User: The target is the lipid/polyisoprenoid-binding YceI-like domain-containing protein from Kiloniella, possibly just one domain of it.

Target sequence: MSSFITDALSAPSWQLDRNVSQLGFVAVQSGRDVEGLFEEYQASINFHPDDLATSYIRVFVEIDSLSTQSIDRDRVIKSAAFLDSGLYPKAIFETSKIIKSGDDYQAIGMLNLHGVTKKITLPFKAQIISNKLLASGVVSVSRLDFNIGSGQWLKTNVVGDEVRIIFSIKGTREQ

Starting minibinder: MNFTFDSATEYVKDKGYSAEEIPEIMEKLRERYREYMRENGDEWSDEDAQLLLLLLLFDVVQEVEEEKRQ

The two are predicted to dock like this:
Amino acid sequence: MSSFITDALSAPSWQLDRNVSQLGFVAVQSGRDVEGLFEEYQASINFHPDDLATSYIRVFVEIDSLSTQSIDRDRVIKSAAFLDSGLYPKAIFETSKIIKSGDDYQAIGMLNLHGVTKKITLPFKAQIISNKLLASGVVSVSRLDFNIGSGQWLKTNVVGDEVRIIFSIKGTREQ
Amino acid sequence: MNFTFDSATEYVKDKGYSAEEIPEIMEKLRERYREYMRENGDEWSDEDAQLLLLLLLFDVVQEVEEEKRQ
Repeated sequence: MSSFITDALSAPSWQLDRNVSQLGFVAVQSGRDVEGLFEEYQASINFHPDDLATSYIRVFVEIDSLSTQSIDRDRVIKSAAFLDSGLYPKAIFETSKIIKSGDDYQAIGMLNLHGVTKKITLPFKAQIISNKLLASGVVSVSRLDFNIGSGQWLKTNVVGDEVRIIFSIKGTREQ
Repeated sequence: MNFTFDSATEYVKDKGYSAEEIPEIMEKLRERYREYMRENGDEWSDEDAQLLLLLLLFDVVQEVEEEKRQ
């Protein structure tokens, strides 16, 4: 059939190697950094530097999987006062466009977090070595832009506004 | 949530701090709590005040552990 002869190739798919990948955050509490990790997340990754037009990333993060290595702090962060994981159990990031930016890349897309959807630009480094994809990046978001914390928590002297999302992932090429 | 200064004392005891350390931790906690309540002015809801106390307890405990490593 002529259609399958002319079908465009798409950017390759990558299987996330979760054992060697991390997705985390750094928040500020009373002027001190609080580091956390998400232990449960999934990613659909299509990426190649030479085919950004068909490259695509979608990430689902289980909010209940966060750990700051303090069970009591984790309970507070997940509570209705902050992330409200009972009502908003997942965060979702999906790209609309991936572009090259100097030697690096930008994933432009929508982040749904705490029931709020915002456009974000996620800068990242990416390297393909053999059949392995290595990607890492940091992006700052405002928790208040996502309505995380209300009342007294609109003040930022105890719980800071800036949250850095940090990731380091490795993937193995599928096909 | 019903978190009080008595709850904080029990938390610190359960973490295994000594009889000499507990009063020092609690005094630091009371001082910080008082300062934050003063600086942020207006009346705090009971729930928010309890959350503040718990968060400040985490800060004080972390500082004590950092001091031990020096």

Expert: All structures here are predictions, and every verdict on binding comes from a computed interface score rather than a measurement.

User: What does F58L do in the binder's third helix?

Expert: The mutant is predicted to bind far more tightly and becomes the best design so far. Phenylalanine lay against the target's D72 and R73. Leucine touches only R73, while binder L54 now reaches D72. A smaller, nonaromatic side chain may let the two helices settle together more comfortably.

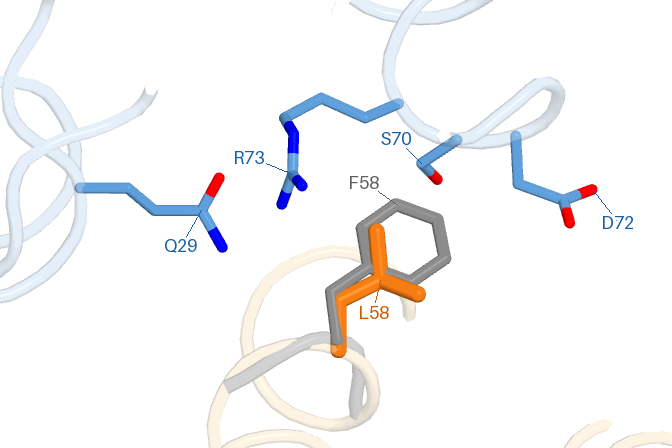
F58L near target Q29, S70, D72 and R73, with the old side chain gray, the new one orange and target residues blue. Throughout, dashed lines are the polar contacts of just the one model drawn; some don't hold up in repeat predictions, and the text doesn't count them.

User: And Q62R+E63D, farther along that helix?

Expert: The modelled interface improves, and both swaps are kept. The old residues only grazed target R32. Now D63 forms a salt bridge with it, as does binder D59. R62 rests against that arginine despite their like charges and hydrogen-bonds to the backbone of target D33. The nearby acids may offset the repulsion, but neither swap can be credited alone.

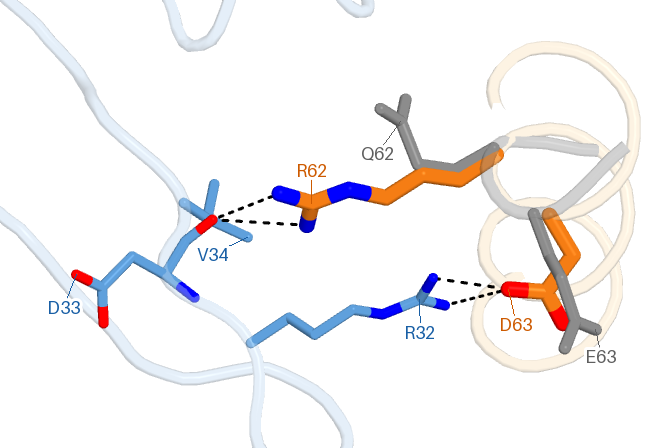
Q62R+E63D beside target R32, D33 and V34.

User: What about D59N, also in helix 3?

Expert: It is far inferior to the best design so far by the score. Aspartate hydrogen-bonded to target Q29 and S30 and held R32 through a backbone hydrogen bond and a salt bridge. Asparagine keeps only the hydrogen bond to Q29, and the binder shifts. Their shapes are so similar that the negative charge is probably what matters.

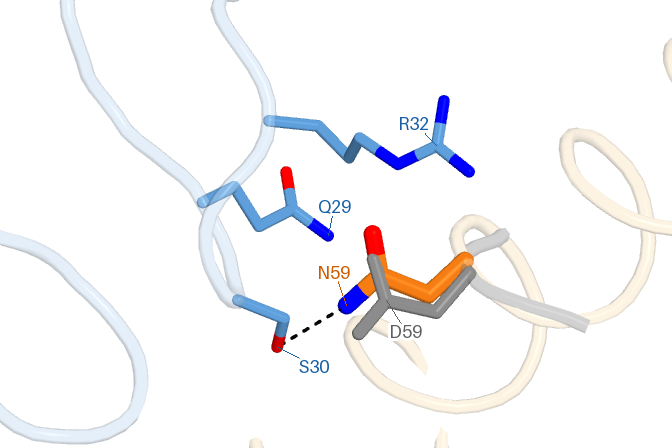
D59N with target Q29, S30 and R32.

User: How does D63A compare, one turn along?

Expert: This swap is computed to be unfavorable. Alanine hardly reaches target R32, so the salt bridge disappears, suggesting that this acid also helps secure the arginine.

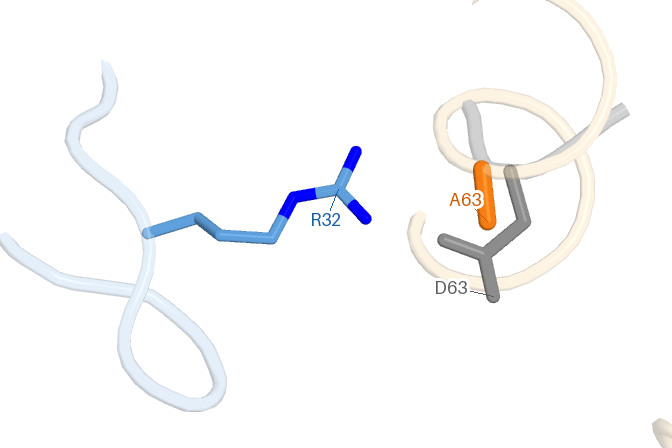
D63A next to target R32.

User: What happens with Y36W+D48K, in helices 2 and 3?

Expert: Predicted binding is much worse. Y36 lay against target V158, and D48 both touched and hydrogen-bonded to target W153. The mutant has no reliable docked arrangement, so its contacts cannot be read. Added bulk, reversed charge or both could be responsible.

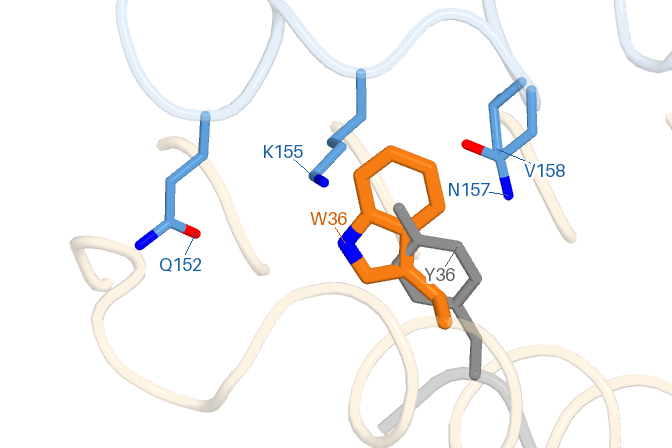
The Y36W swap, with target Q152, K155, N157 and V158.

User: And L51K, in helix 3?

Expert: The modelled interface deteriorates. Leucine sat against target V76 and W153. Lysine keeps both contacts and reaches A81, but binder L54 and L55 lose touch with V76. A charged group likely fits poorly in this hydrophobic patch.

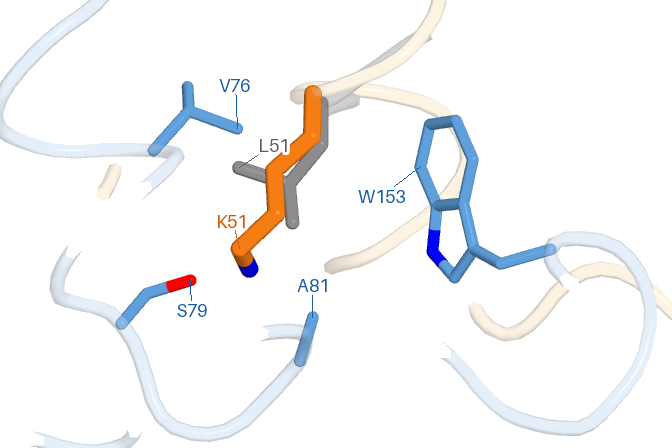
L51K among target V76, S79, A81 and W153.

User: What does L54F do, a turn away?

Expert: The mutant is predicted to bind far more weakly. Phenylalanine touches target D72 and V76 just as leucine did, but binder L55 loses V76. The ring may be too bulky to let its neighbor sit close.

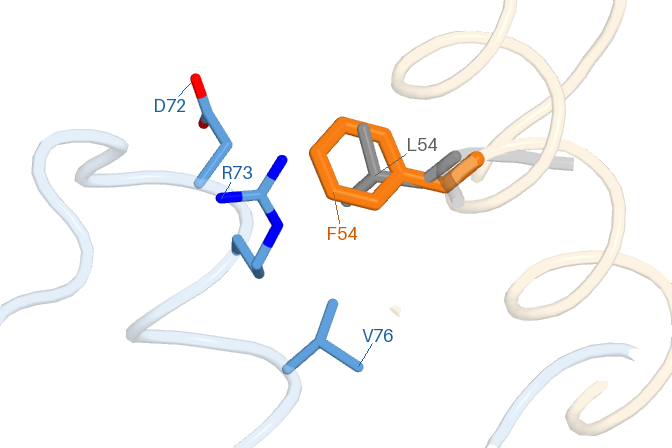
L54F facing target D72, R73 and V76.

User: How about L58Y?

Expert: By the score, it is much inferior. Tyrosine keeps leucine's contact with target R73 and adds a hydrogen bond to S70, while binder Y11 loses target D72. Both phenylalanine and tyrosine trail leucine here, so the site appears to disfavor aromatic rings, even one that hydrogen-bonds.

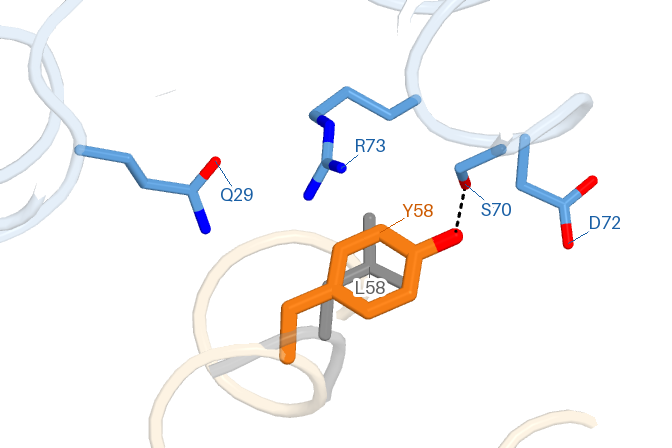
L58Y with target Q29, S70, D72 and R73.

User: What comes of E43R+L55V, in the loop before helix 3 and the helix itself?

Expert: The pair is computed to be strongly unfavorable. E43 hydrogen-bonded to target Q152, which arginine only brushes. L55 spanned target Q29, V76, W153 and V158, and the shorter valine loses the last two. Either change could contribute.

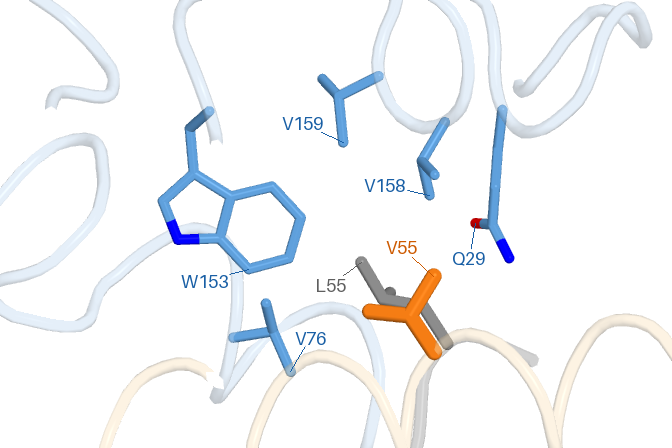
The L55V swap, with target Q29, V76, W153, V158 and V159.

User: And D59K?

Expert: It is predicted to bind much worse. The model finds no dependable placement for the binder, whereas aspartate tied together target Q29, S30 and R32. Lysine would put positive charge beside R32. Like the asparagine result, this points to a need for an acid.

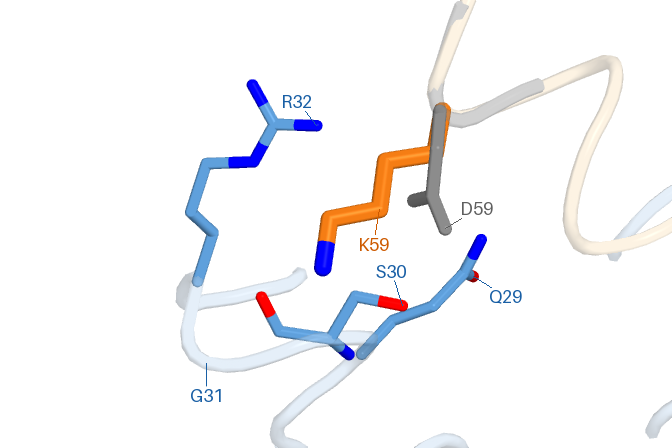
D59K laid onto the earlier design's pose, with target Q29, S30, G31 and R32.

User: What about L52F+L58K, both in helix 3?

Expert: The modelled interface deteriorates sharply. The leucines touched target V158 and R73, respectively, and the mutant's position on the target is uncertain. Phenylalanine might crowd V158, or lysine might repel R73, but the effects cannot be separated.

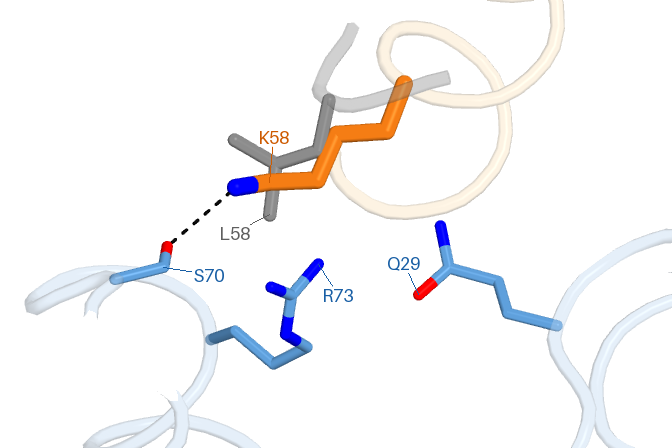
The L58K swap, with target Q29, S70 and R73.

User: How does Y11F+L55V fare, in helices 1 and 3?

Expert: Predicted binding is far weaker. F11 touches target D72 as tyrosine did, while V55 keeps Q29 but loses V76, W153 and V158. A new salt bridge from binder K15 to target D72 does not compensate. Both mutants containing L55V lose hydrophobic contacts, which casts suspicion on valine, though it never appears alone.

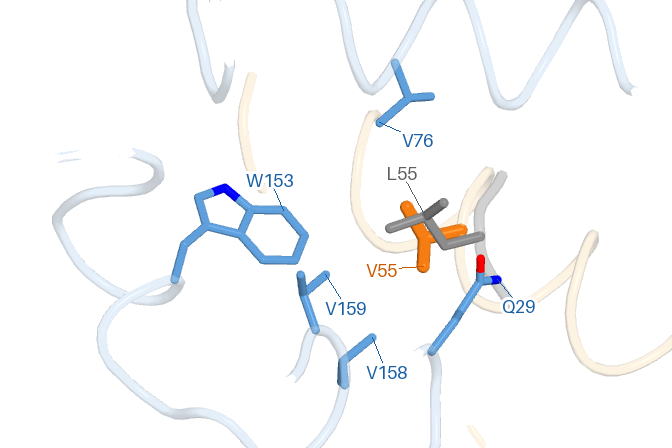
The L55V swap amid target Q29, V76, W153, V158 and V159.

User: What does L54Y do?

Expert: It is computed to be highly unfavorable. Tyrosine retains leucine's contacts with target D72 and V76 and adds hydrogen bonds to D72, including its backbone. However, binder L55 loses target V158, and binder D59 loses its backbone hydrogen bond to target R32. As with phenylalanine, bulk here seems to disturb the rest of the helix.

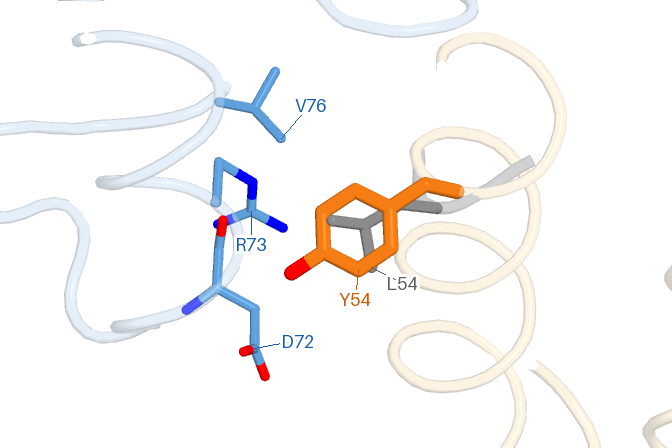
L54Y beside target D72, R73 and V76.

User: And E43M, in the loop?

Expert: The score is essentially unchanged, and the swap is not kept. Methionine still touches target Q152 without glutamate's hydrogen bond, so that bond probably contributes little.

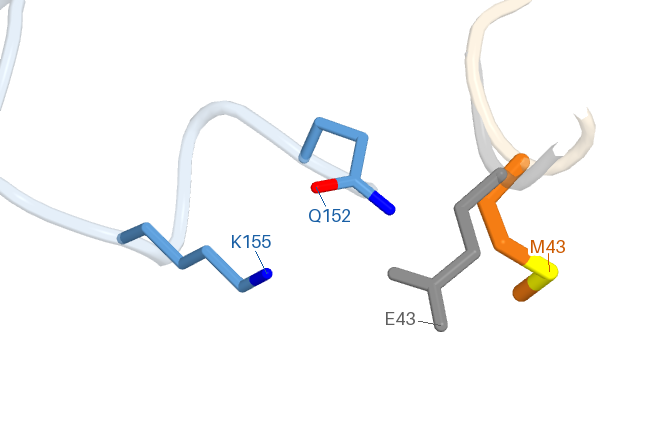
E43M near target Q152 and K155.

User: What about L54V?

Expert: This mutant is superior by the score and becomes the best design so far. Valine touches target D72 and V76 as leucine did, while binder Y11 and E43 lose their contacts with target D72 and Q152. The contacts alone do not explain the gain, but alongside the two aromatic swaps, it suggests that space here is tight.

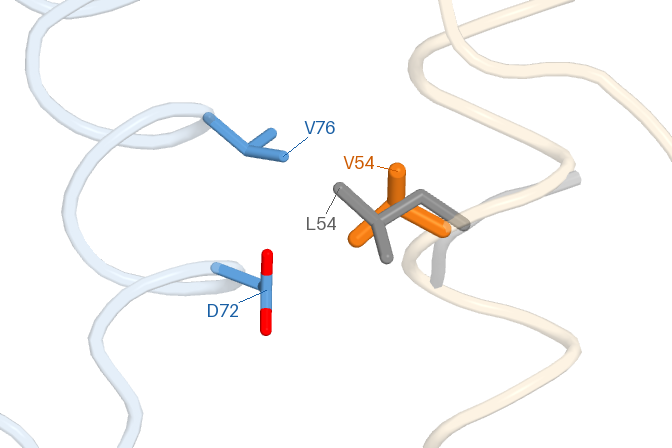
L54V against target D72 and V76.

User: Which design comes out best overall, and what does this target want?

Expert: The best carries L54V+F58L+Q62R+E63D. It is predicted to bind far better than the starting design, with a confidently modelled interface.

Its sequence: MNFTFDSATEYVKDKGYSAEEIPEIMEKLRERYREYMRENGDEWSDEDAQLLLVLLLLDVVRDVEEEKRQ

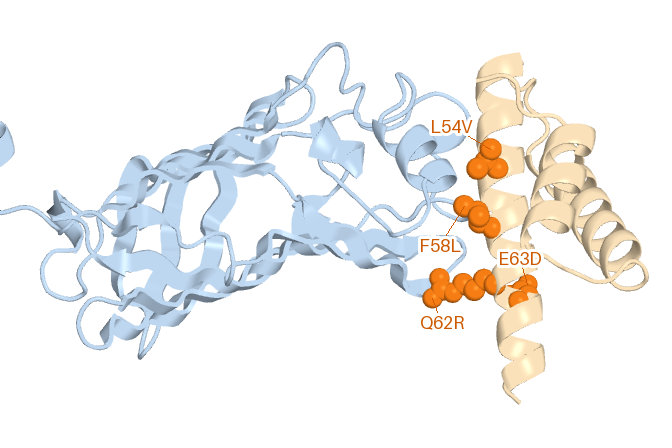
The whole final complex, with the target pale blue, the binder pale orange and side chains that differ from the start as orange spheres.

The predictions favor an interface carried mainly by the binder's third helix. Its leucines at 51, 52 and 55 cover the target's hydrophobic V76, W153 and V158, with binder Y36 and D48 alongside. Of these, only position 51 is tested alone, and it prefers leucine to lysine. Facing the target helix bearing D72, R73 and V76, compact aliphatic side chains do best: valine at 54 and leucine at 58.

Around target R32, the predictions favor acids, above all binder D59, supported by D63. Binder E66 also forms a salt bridge there, and R62 reaches the backbone of target D33, though neither contribution is isolated. Binder position 43 accepts glutamate or methionine.

The changes to avoid, by these predictions, are aromatic rings at 54 or 58, lysine at 51, loss of the acid at 59 or 63, and probably a shorter side chain at 55.